Client: The binder covers a largely hydrophobic surface of CoA pyrophosphatase from Cellvibrio, where strands and a loop lie beside a helix.

The target sequence is MDSRARAAVILLLSRGDSPALLFTKRALHLRRHPGEVCFPGGMHEPQDLNLLATALREMEEEIGLPPDQVTVLGRLPDFHTRAGTEVASFVASMDASYPLVPCLSELDSVFWVPLALFENGLKVRVDHFEKGNHTYQIPVYHYQGYEIWGFTAAVTERFLKVVQQANLPK

The starting minibinder is DEEFYDDFLLFIGLKFNIPSEEVEELFEELYKKMSEKDFFERVFEIFKTAKTKEEFIEKLKELLKKV

Co-folded model of the target and the binder:
């Protein structure tokens, strides 16, 4: 148990030749981050054995996807929210045809973005912010009326780097 | 070099669709029996040459038996 990391998200990748990444959009009536695009996930709770268990529990609650329907492939480096919450980001594969059951009290929608589209045409700007002595550049993506920004965009960018490196010639 | 290790597990998972827990169990045993440098060199060679997840796992198990 890492006392510094307090939340977890899961990047769900569809299996096949044209993989896509799954996102959620928070319901508009929520007090915190209404309408924000996120990965499935949430805050660690005492009953969670570890942060992976947090991500899987929240995934099942939010989109009706049981843990036995995914293959956990690994994780990305931890990211921090602007509020300082440390977030573990796990990556897993799934069958895109699995019938999801979005929790409509929490989510406006669930959608897939093909990975290939991130390489060209989705990035509409780069946001800059400063923390300590560093300036951070975070992309903002648009897809079919959705805006992906902030933490979610930063994690997405890091994941895309891994995908690119995995495809490099020997 | 925790960041590189996590990326390496993802490379394997993305290529072969293998549960990270299964790979990590083999990696833990290998890591106990060789230097970090030897570990990455040998496992990376297996990663580059294996064509299926079955071949990758088989070669890792063969390596573990040698050391």
């Amino acid at each position: 148990m890492d006392s510094r990391a307090r939340a977890a998200v899961i990047l769900l990748l569809s299996r096949g030749d044209s993989p896509a990444l799954l996102f959620t959009k928070r319901a508009l009536h929520l007090r915190r981050h209404p309408g924000e695009v996120c990965f499935p996930g949430g805050m660690h709770e005492p009953q969670d054995l570890n942060l992976l268990a947090t991500a899987l529990r929240e995934m099942e609650e939010e989109i009706g996807l049981p843990p036995d329907q995914v293959t956990v492939l690994g994780r990305l480096p931890d990211f921090h929210t602007r509020a300082g919450t440390e977030v573990a980001s796990f990556v897993a594969s799934m069958d895109a045809s699995y019938p999801l059951v979005p929790c409509l009290s929490e989510l406006d929608s669930v959608f897939w973005v093909p990975l290939a589209l991130f390489e060209n045409g989705l990035k509409v700007r780069v946001d800059h912010f400063e923390k300590g002595n560093h300036t951070y550049q975070i992309p903002v993506y648009h897809y079919q009326g959705y805006e992906i920004w902030g933490f979610t965009a930063a994690v997405t960018e890091r994941f895309l780097k891994v995908v690119q490196q995995a495809n490099l010639p020997k | 070099d925790e960041e590189f290790y996590d990326d390496f597990l993802l490379f394997i998972g993305l290529k072969f669709n293998i549960p990270s827990e299964e790979v990590e169990e083999l990696f833990e045993e290998l890591y106990k029996k060789m230097s970090e440098k030897d570990f990455f060199e040998r496992v990376f060679e297996i990663f580059k040459t294996a064509k299926t997840k079955e071949e990758f796992i088989e070669k890792l198990k063969e390596l573990l038996k040698k050391v």

How do they meet?

Consultant: The binder's first helix lies between the target's Leu73 to Pro77 stretch and its helix bearing Arg158 to Ala166. The binder's following loop and second helix meet the target's strands. Every structure and binding effect here comes from computation, not measurement. Each step is compared with the working design, the best so far.

Client: What about L9K? The binder's Leu9 only grazes target Leu73.

Consultant: It is expected to hurt badly. Lysine still grazes Leu73, but other binder residues lose contact with target Arg75 and Val163. Leu9 may support the binder's own packing.

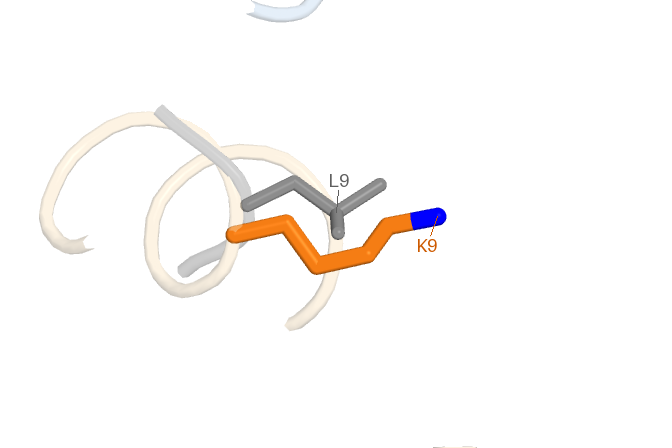
L9K, with no target residue close enough to draw; close-ups show old side chains gray, new ones orange and target residues blue. Each close-up shows one of several predicted models, with close polar atoms joined by dashes; some don't hold up in repeat predictions, and the text doesn't count them.

Client: And L9Y, replacing that same lightly touching leucine?

Consultant: This too is expected to hurt greatly, and the binder has no reliable placement. With both a charge and a ring disfavored, leucine's shape may matter, though its target contacts don't show why.

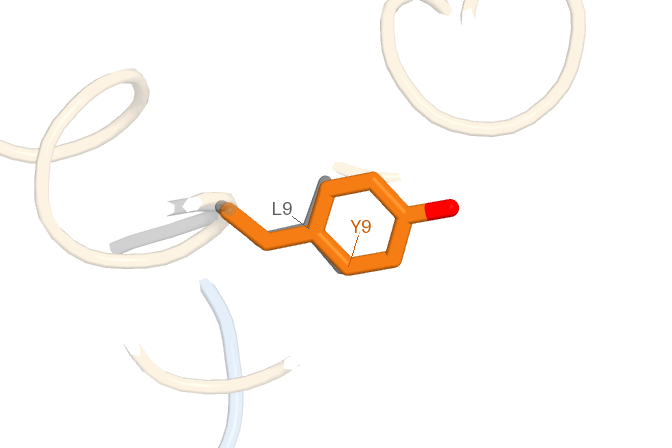
L9Y, with no target residue near enough to draw.

Client: L14K changes a leucine resting against target Phe159 and Val163.

Consultant: Expect it to hurt severely. No convincing pose emerges, probably because a charge is costly to bury against those nonpolar side chains.

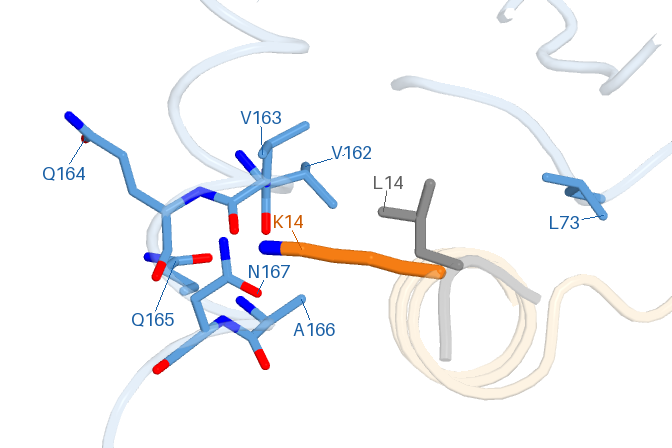
L14K overlaid on the earlier pose, with target Leu73, Val162, Val163 and Ala166.

Client: What does G13A do? Gly13 just brushes target Leu73.

Consultant: That one methyl group is expected to hurt a great deal, leaving the binding mode uncertain. The helix may pass too close to Leu73 to fit a side chain.

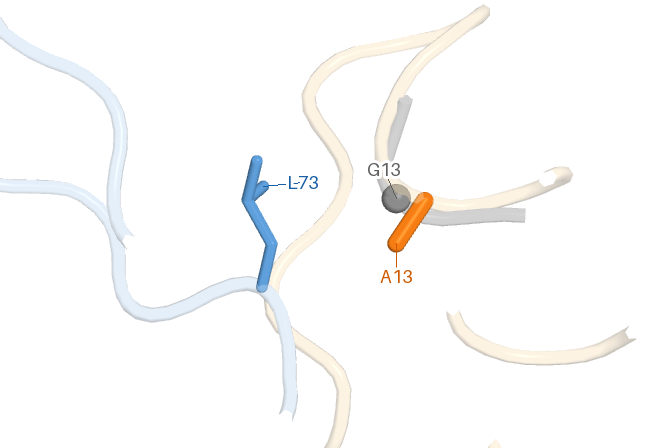
G13A with target Leu73.

Client: Take E3K/D7E/F11M. Glu3 touches target Pro77, both acids form salt bridges with Arg158, and Phe11 lies against Val162, Gln165 and Ala166.

Consultant: Together they are expected to make little difference, so the starting design stays. Lys3 keeps Pro77 but loses the salt bridge, while Glu7 retains its own and adds Pro77 and Val162. Met11 gives up Val162, which binder Leu14 picks up. Gains and losses may cancel.

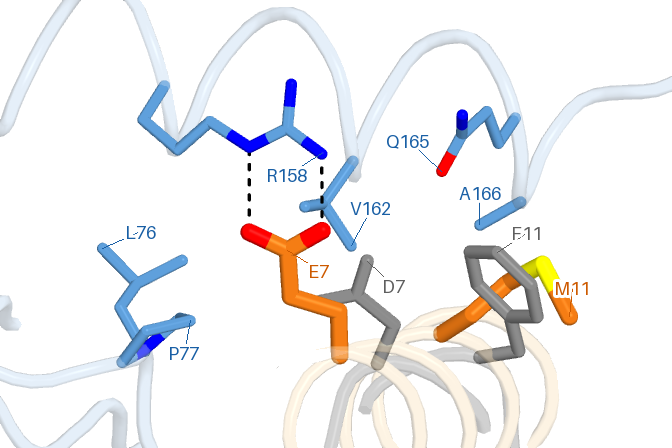
D7E and F11M with target Pro77, Arg158, Val162, Gln165 and Ala166.

Client: How about L10N? Leu10 nestles among target Leu73, Gly74, Arg75, Leu76, Val91 and Val162.

Consultant: It is expected to hurt heavily, with no dependable pose. A polar amide in that greasy hollow would probably give up water without finding hydrogen-bond partners.

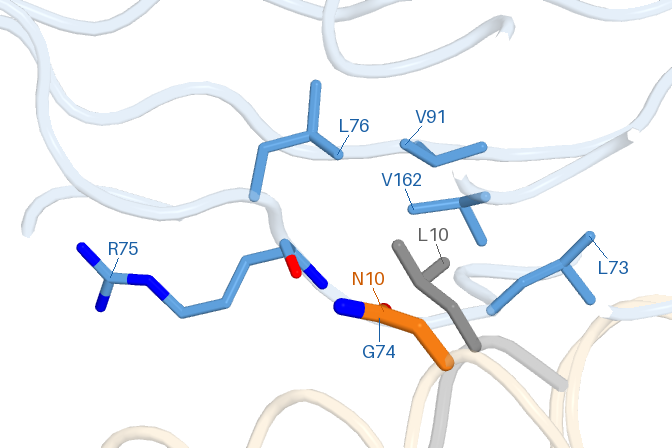
L10N overlaid on the earlier pose, with target Leu73, Leu76, Val91 and Val162.

Client: P19I swaps the loop proline that leans on target Thr71.

Consultant: The swap is expected to hurt sharply, and the binder's position becomes unclear. Proline restricts the backbone, so it may shape this loop in a way isoleucine cannot.

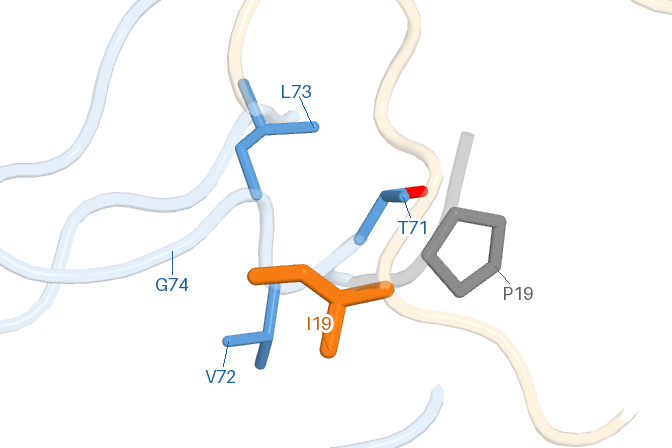
P19I overlaid on the earlier pose, with target Thr71 to Gly74.

Client: And I18L? Ile18 skims target Thr71, Val72 and Leu73.

Consultant: It is expected to hurt, though less drastically. Leucine skims the same residues, and binder Leu10 loses target Arg75. That explains little; isoleucine's branching may suit the loop better.

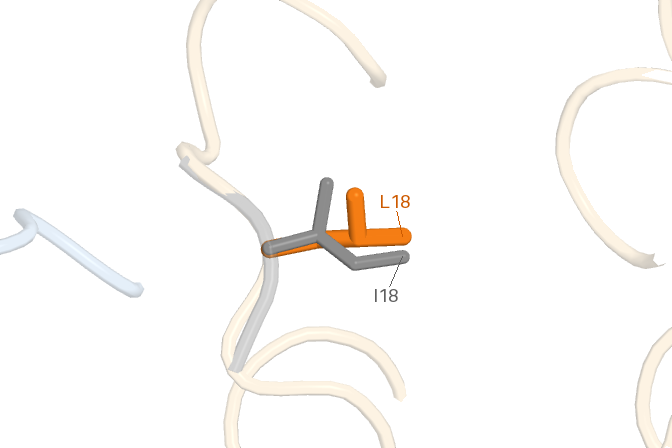
I18L, with no target residue within drawing range.

Client: N17S alters the asparagine hydrogen-bonded to target Ser93.

Consultant: This is expected to hurt a lot. Serine only brushes target Thr71 and Leu73, and is probably too short to reach Ser93. The binder's first helix also loses target Arg75 and Val163, suggesting that the bond helps seat it.

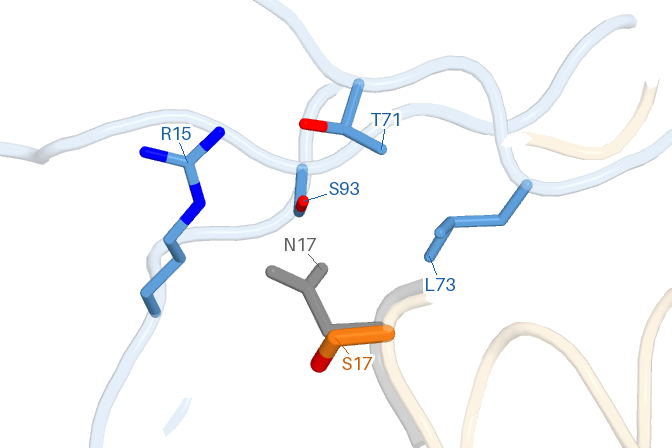
N17S with target Arg15, Thr71, Leu73 and Ser93.

Client: What about F11M alone, replacing the ring against target Val162, Gln165 and Ala166?

Consultant: It is expected to help, and it enters the working design. Met11 keeps Gln165 and Ala166, while binder Leu14 gains Val162 and Leu10 lets go of Arg75. A slimmer, flexible side chain may let the helices settle together. By comparison, E3K/D7E seem jointly to have offset this benefit earlier.

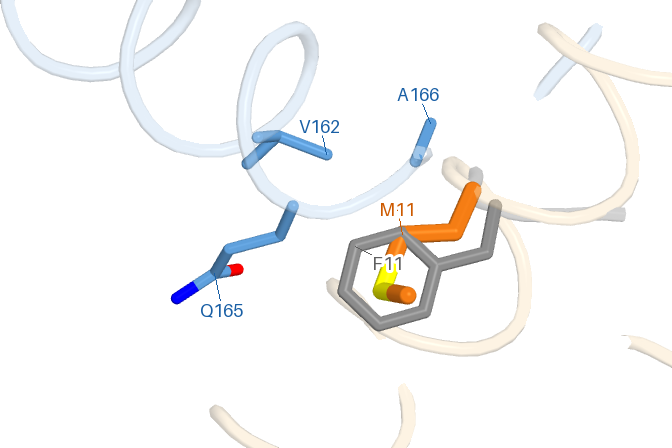
F11M with target Val162, Gln165 and Ala166.

Client: Consider E3W/L10D/S20F. Glu3 touches target Pro77, Leu10 fills the hollow, and Ser20 contacts Leu73 and shares a backbone hydrogen bond with Val72.

Consultant: The combination is expected to hurt severely and yields no trustworthy pose. Burying aspartate at position 10 is a plausible cause, given L10N, but the two new rings could contribute.

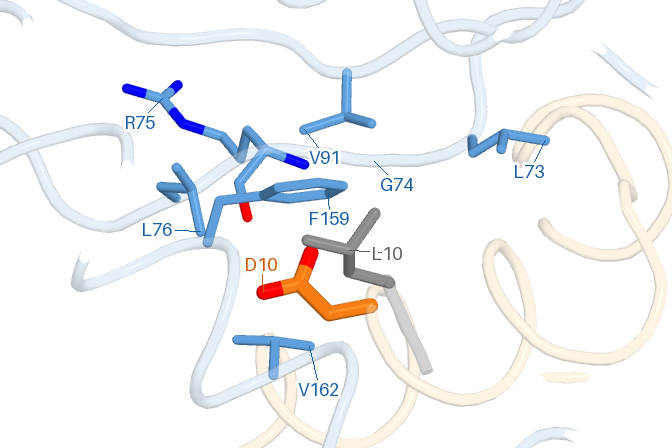
L10D overlaid on the earlier pose, with target Leu73, Leu76, Val91, Phe159 and Val162.

Client: And D6E/L14R/S20R? Asp6 lies against target Arg75, Leu14 against Phe159, Val162 and Val163, and Ser20 along Val72 and Leu73.

Consultant: These are expected to hurt greatly, with no clear docking. Arg14 would put a charge on the nonpolar patch, as Lys14 did, although this step cannot separate the swaps.

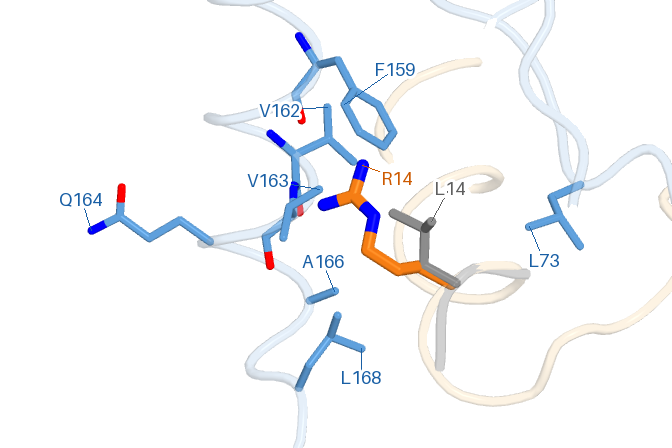
L14R overlaid on the earlier pose, with target Leu73, Phe159, Val162 and Val163.

Client: D6T/L10F/I18L changes the aspartate on target Arg75, the leucine in the hollow and the isoleucine skimming Thr71 to Leu73.

Consultant: Again, expect it to hurt badly, with the placement unresolved. Phenylalanine may be too bulky for the hollow, but I18L was unfavorable alone and Thr6's share is unknown.

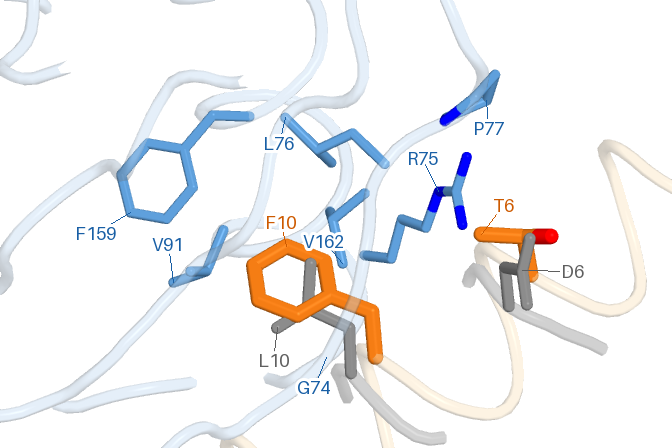
L10F and D6T overlaid with target Arg75, Leu76, Pro77, Val91 and Val162.

Client: What of S20M? Ser20 has that backbone bond to target Val72 and touches Leu73.

Consultant: Predicted binding stays about level, so the swap is not kept. Methionine preserves the bond and spreads across target Val72 to Arg75. Its flexibility may cost what the added contact earns.

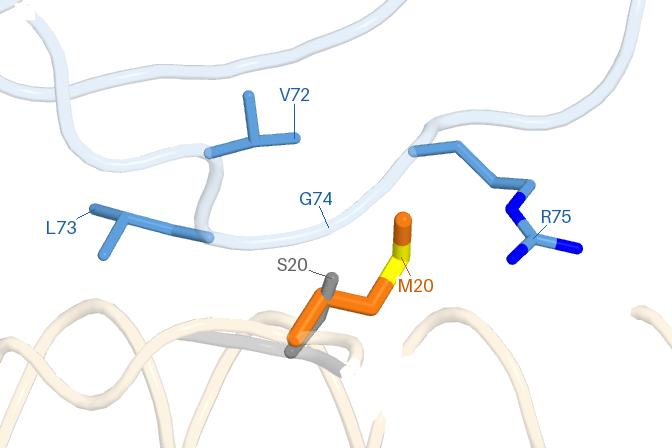
S20M with target Val72, Leu73, Gly74 and Arg75.

Client: Take D6Q/S20V/F40Y. Asp6 touches target Arg75, Ser20 meets Val72 and Leu73, and Phe40 has no lasting target contact.

Consultant: This set is expected to help, and all three join Met11 in the working design. Gln6 stays on Arg75, and Tyr40 remains off the interface. Val20 keeps the backbone bond and presses against Val72, Leu73 and Gly74. A compact nonpolar group may suit that strand, but no single swap can take the credit.

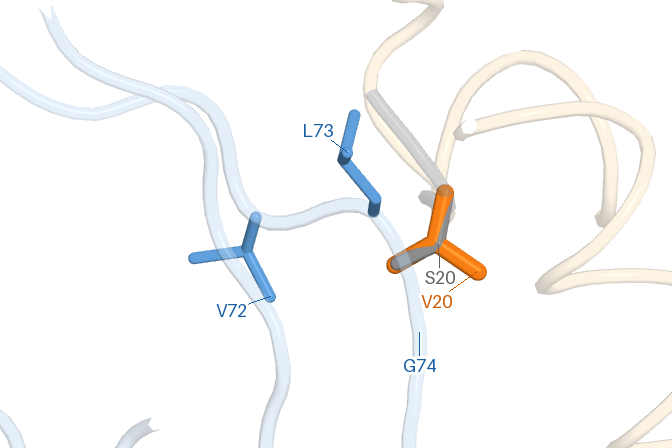
S20V with target Val72, Leu73 and Gly74.

Client: And K15R, where the binder's lysine makes no consistent target contact?

Consultant: It is expected to leave binding much as it is, and is not carried forward. Arginine only grazes target Ala166 and Leu168, probably too lightly to matter.

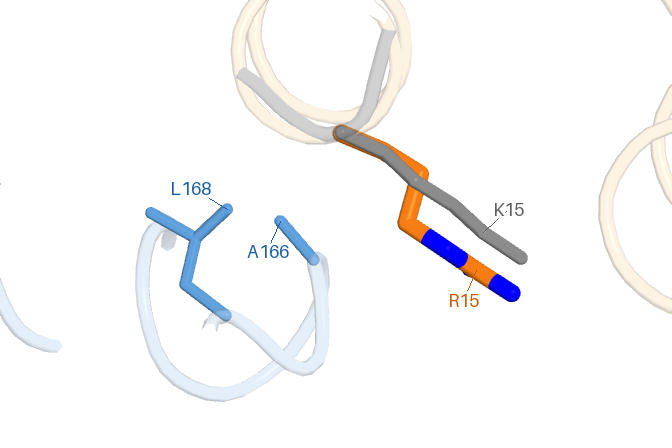
K15R with target Ala166 and Leu168.

Client: Which design comes out best?

Consultant: The one carrying D6Q/F11M/S20V/F40Y. Its interface is confidently modelled, and it is predicted to bind far better than the start.

Its sequence is DEEFYQDFLLMIGLKFNIPVEEVEELFEELYKKMSEKDFYERVFEIFKTAKTKEEFIEKLKELLKKV

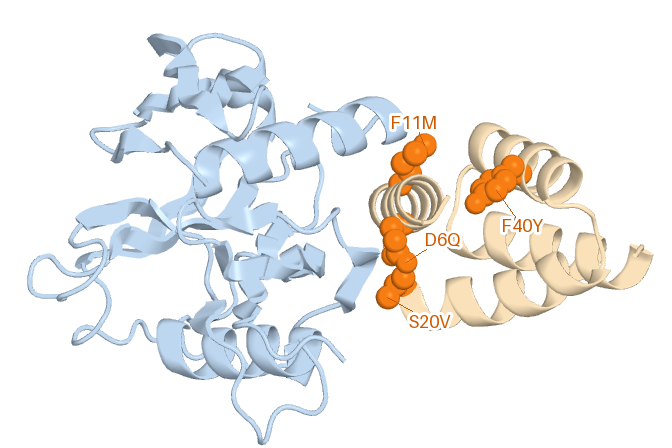
The final complex, target pale blue and binder pale orange, with side chains that differ from the start as orange spheres.

Client: So what does this target want from a binder?

Consultant: The predictions favor leucine at binder position 10, in the hollow lined by target Leu73, Leu76, Val91 and Val162, and at 14, against Phe159, Val162 and Val163. They prefer methionine to phenylalanine at 11, beside target Gln165 and Ala166.

Along the strands, they favor Asn17 bonding to target Ser93, followed by the binder's Ile18 and Pro19. Position 20 holds a backbone bond to target Val72 with serine, methionine or valine. The best design has valine there, glutamine at 6 against target Arg75, and acids at 3 and 7 paired with target Arg158.

The predictions argue against polar or charged side chains at 10 and 14, and more tentatively against a ring at 10. They also favor leaving the binder's Leu9 and Gly13 alone, however lightly those touch the target.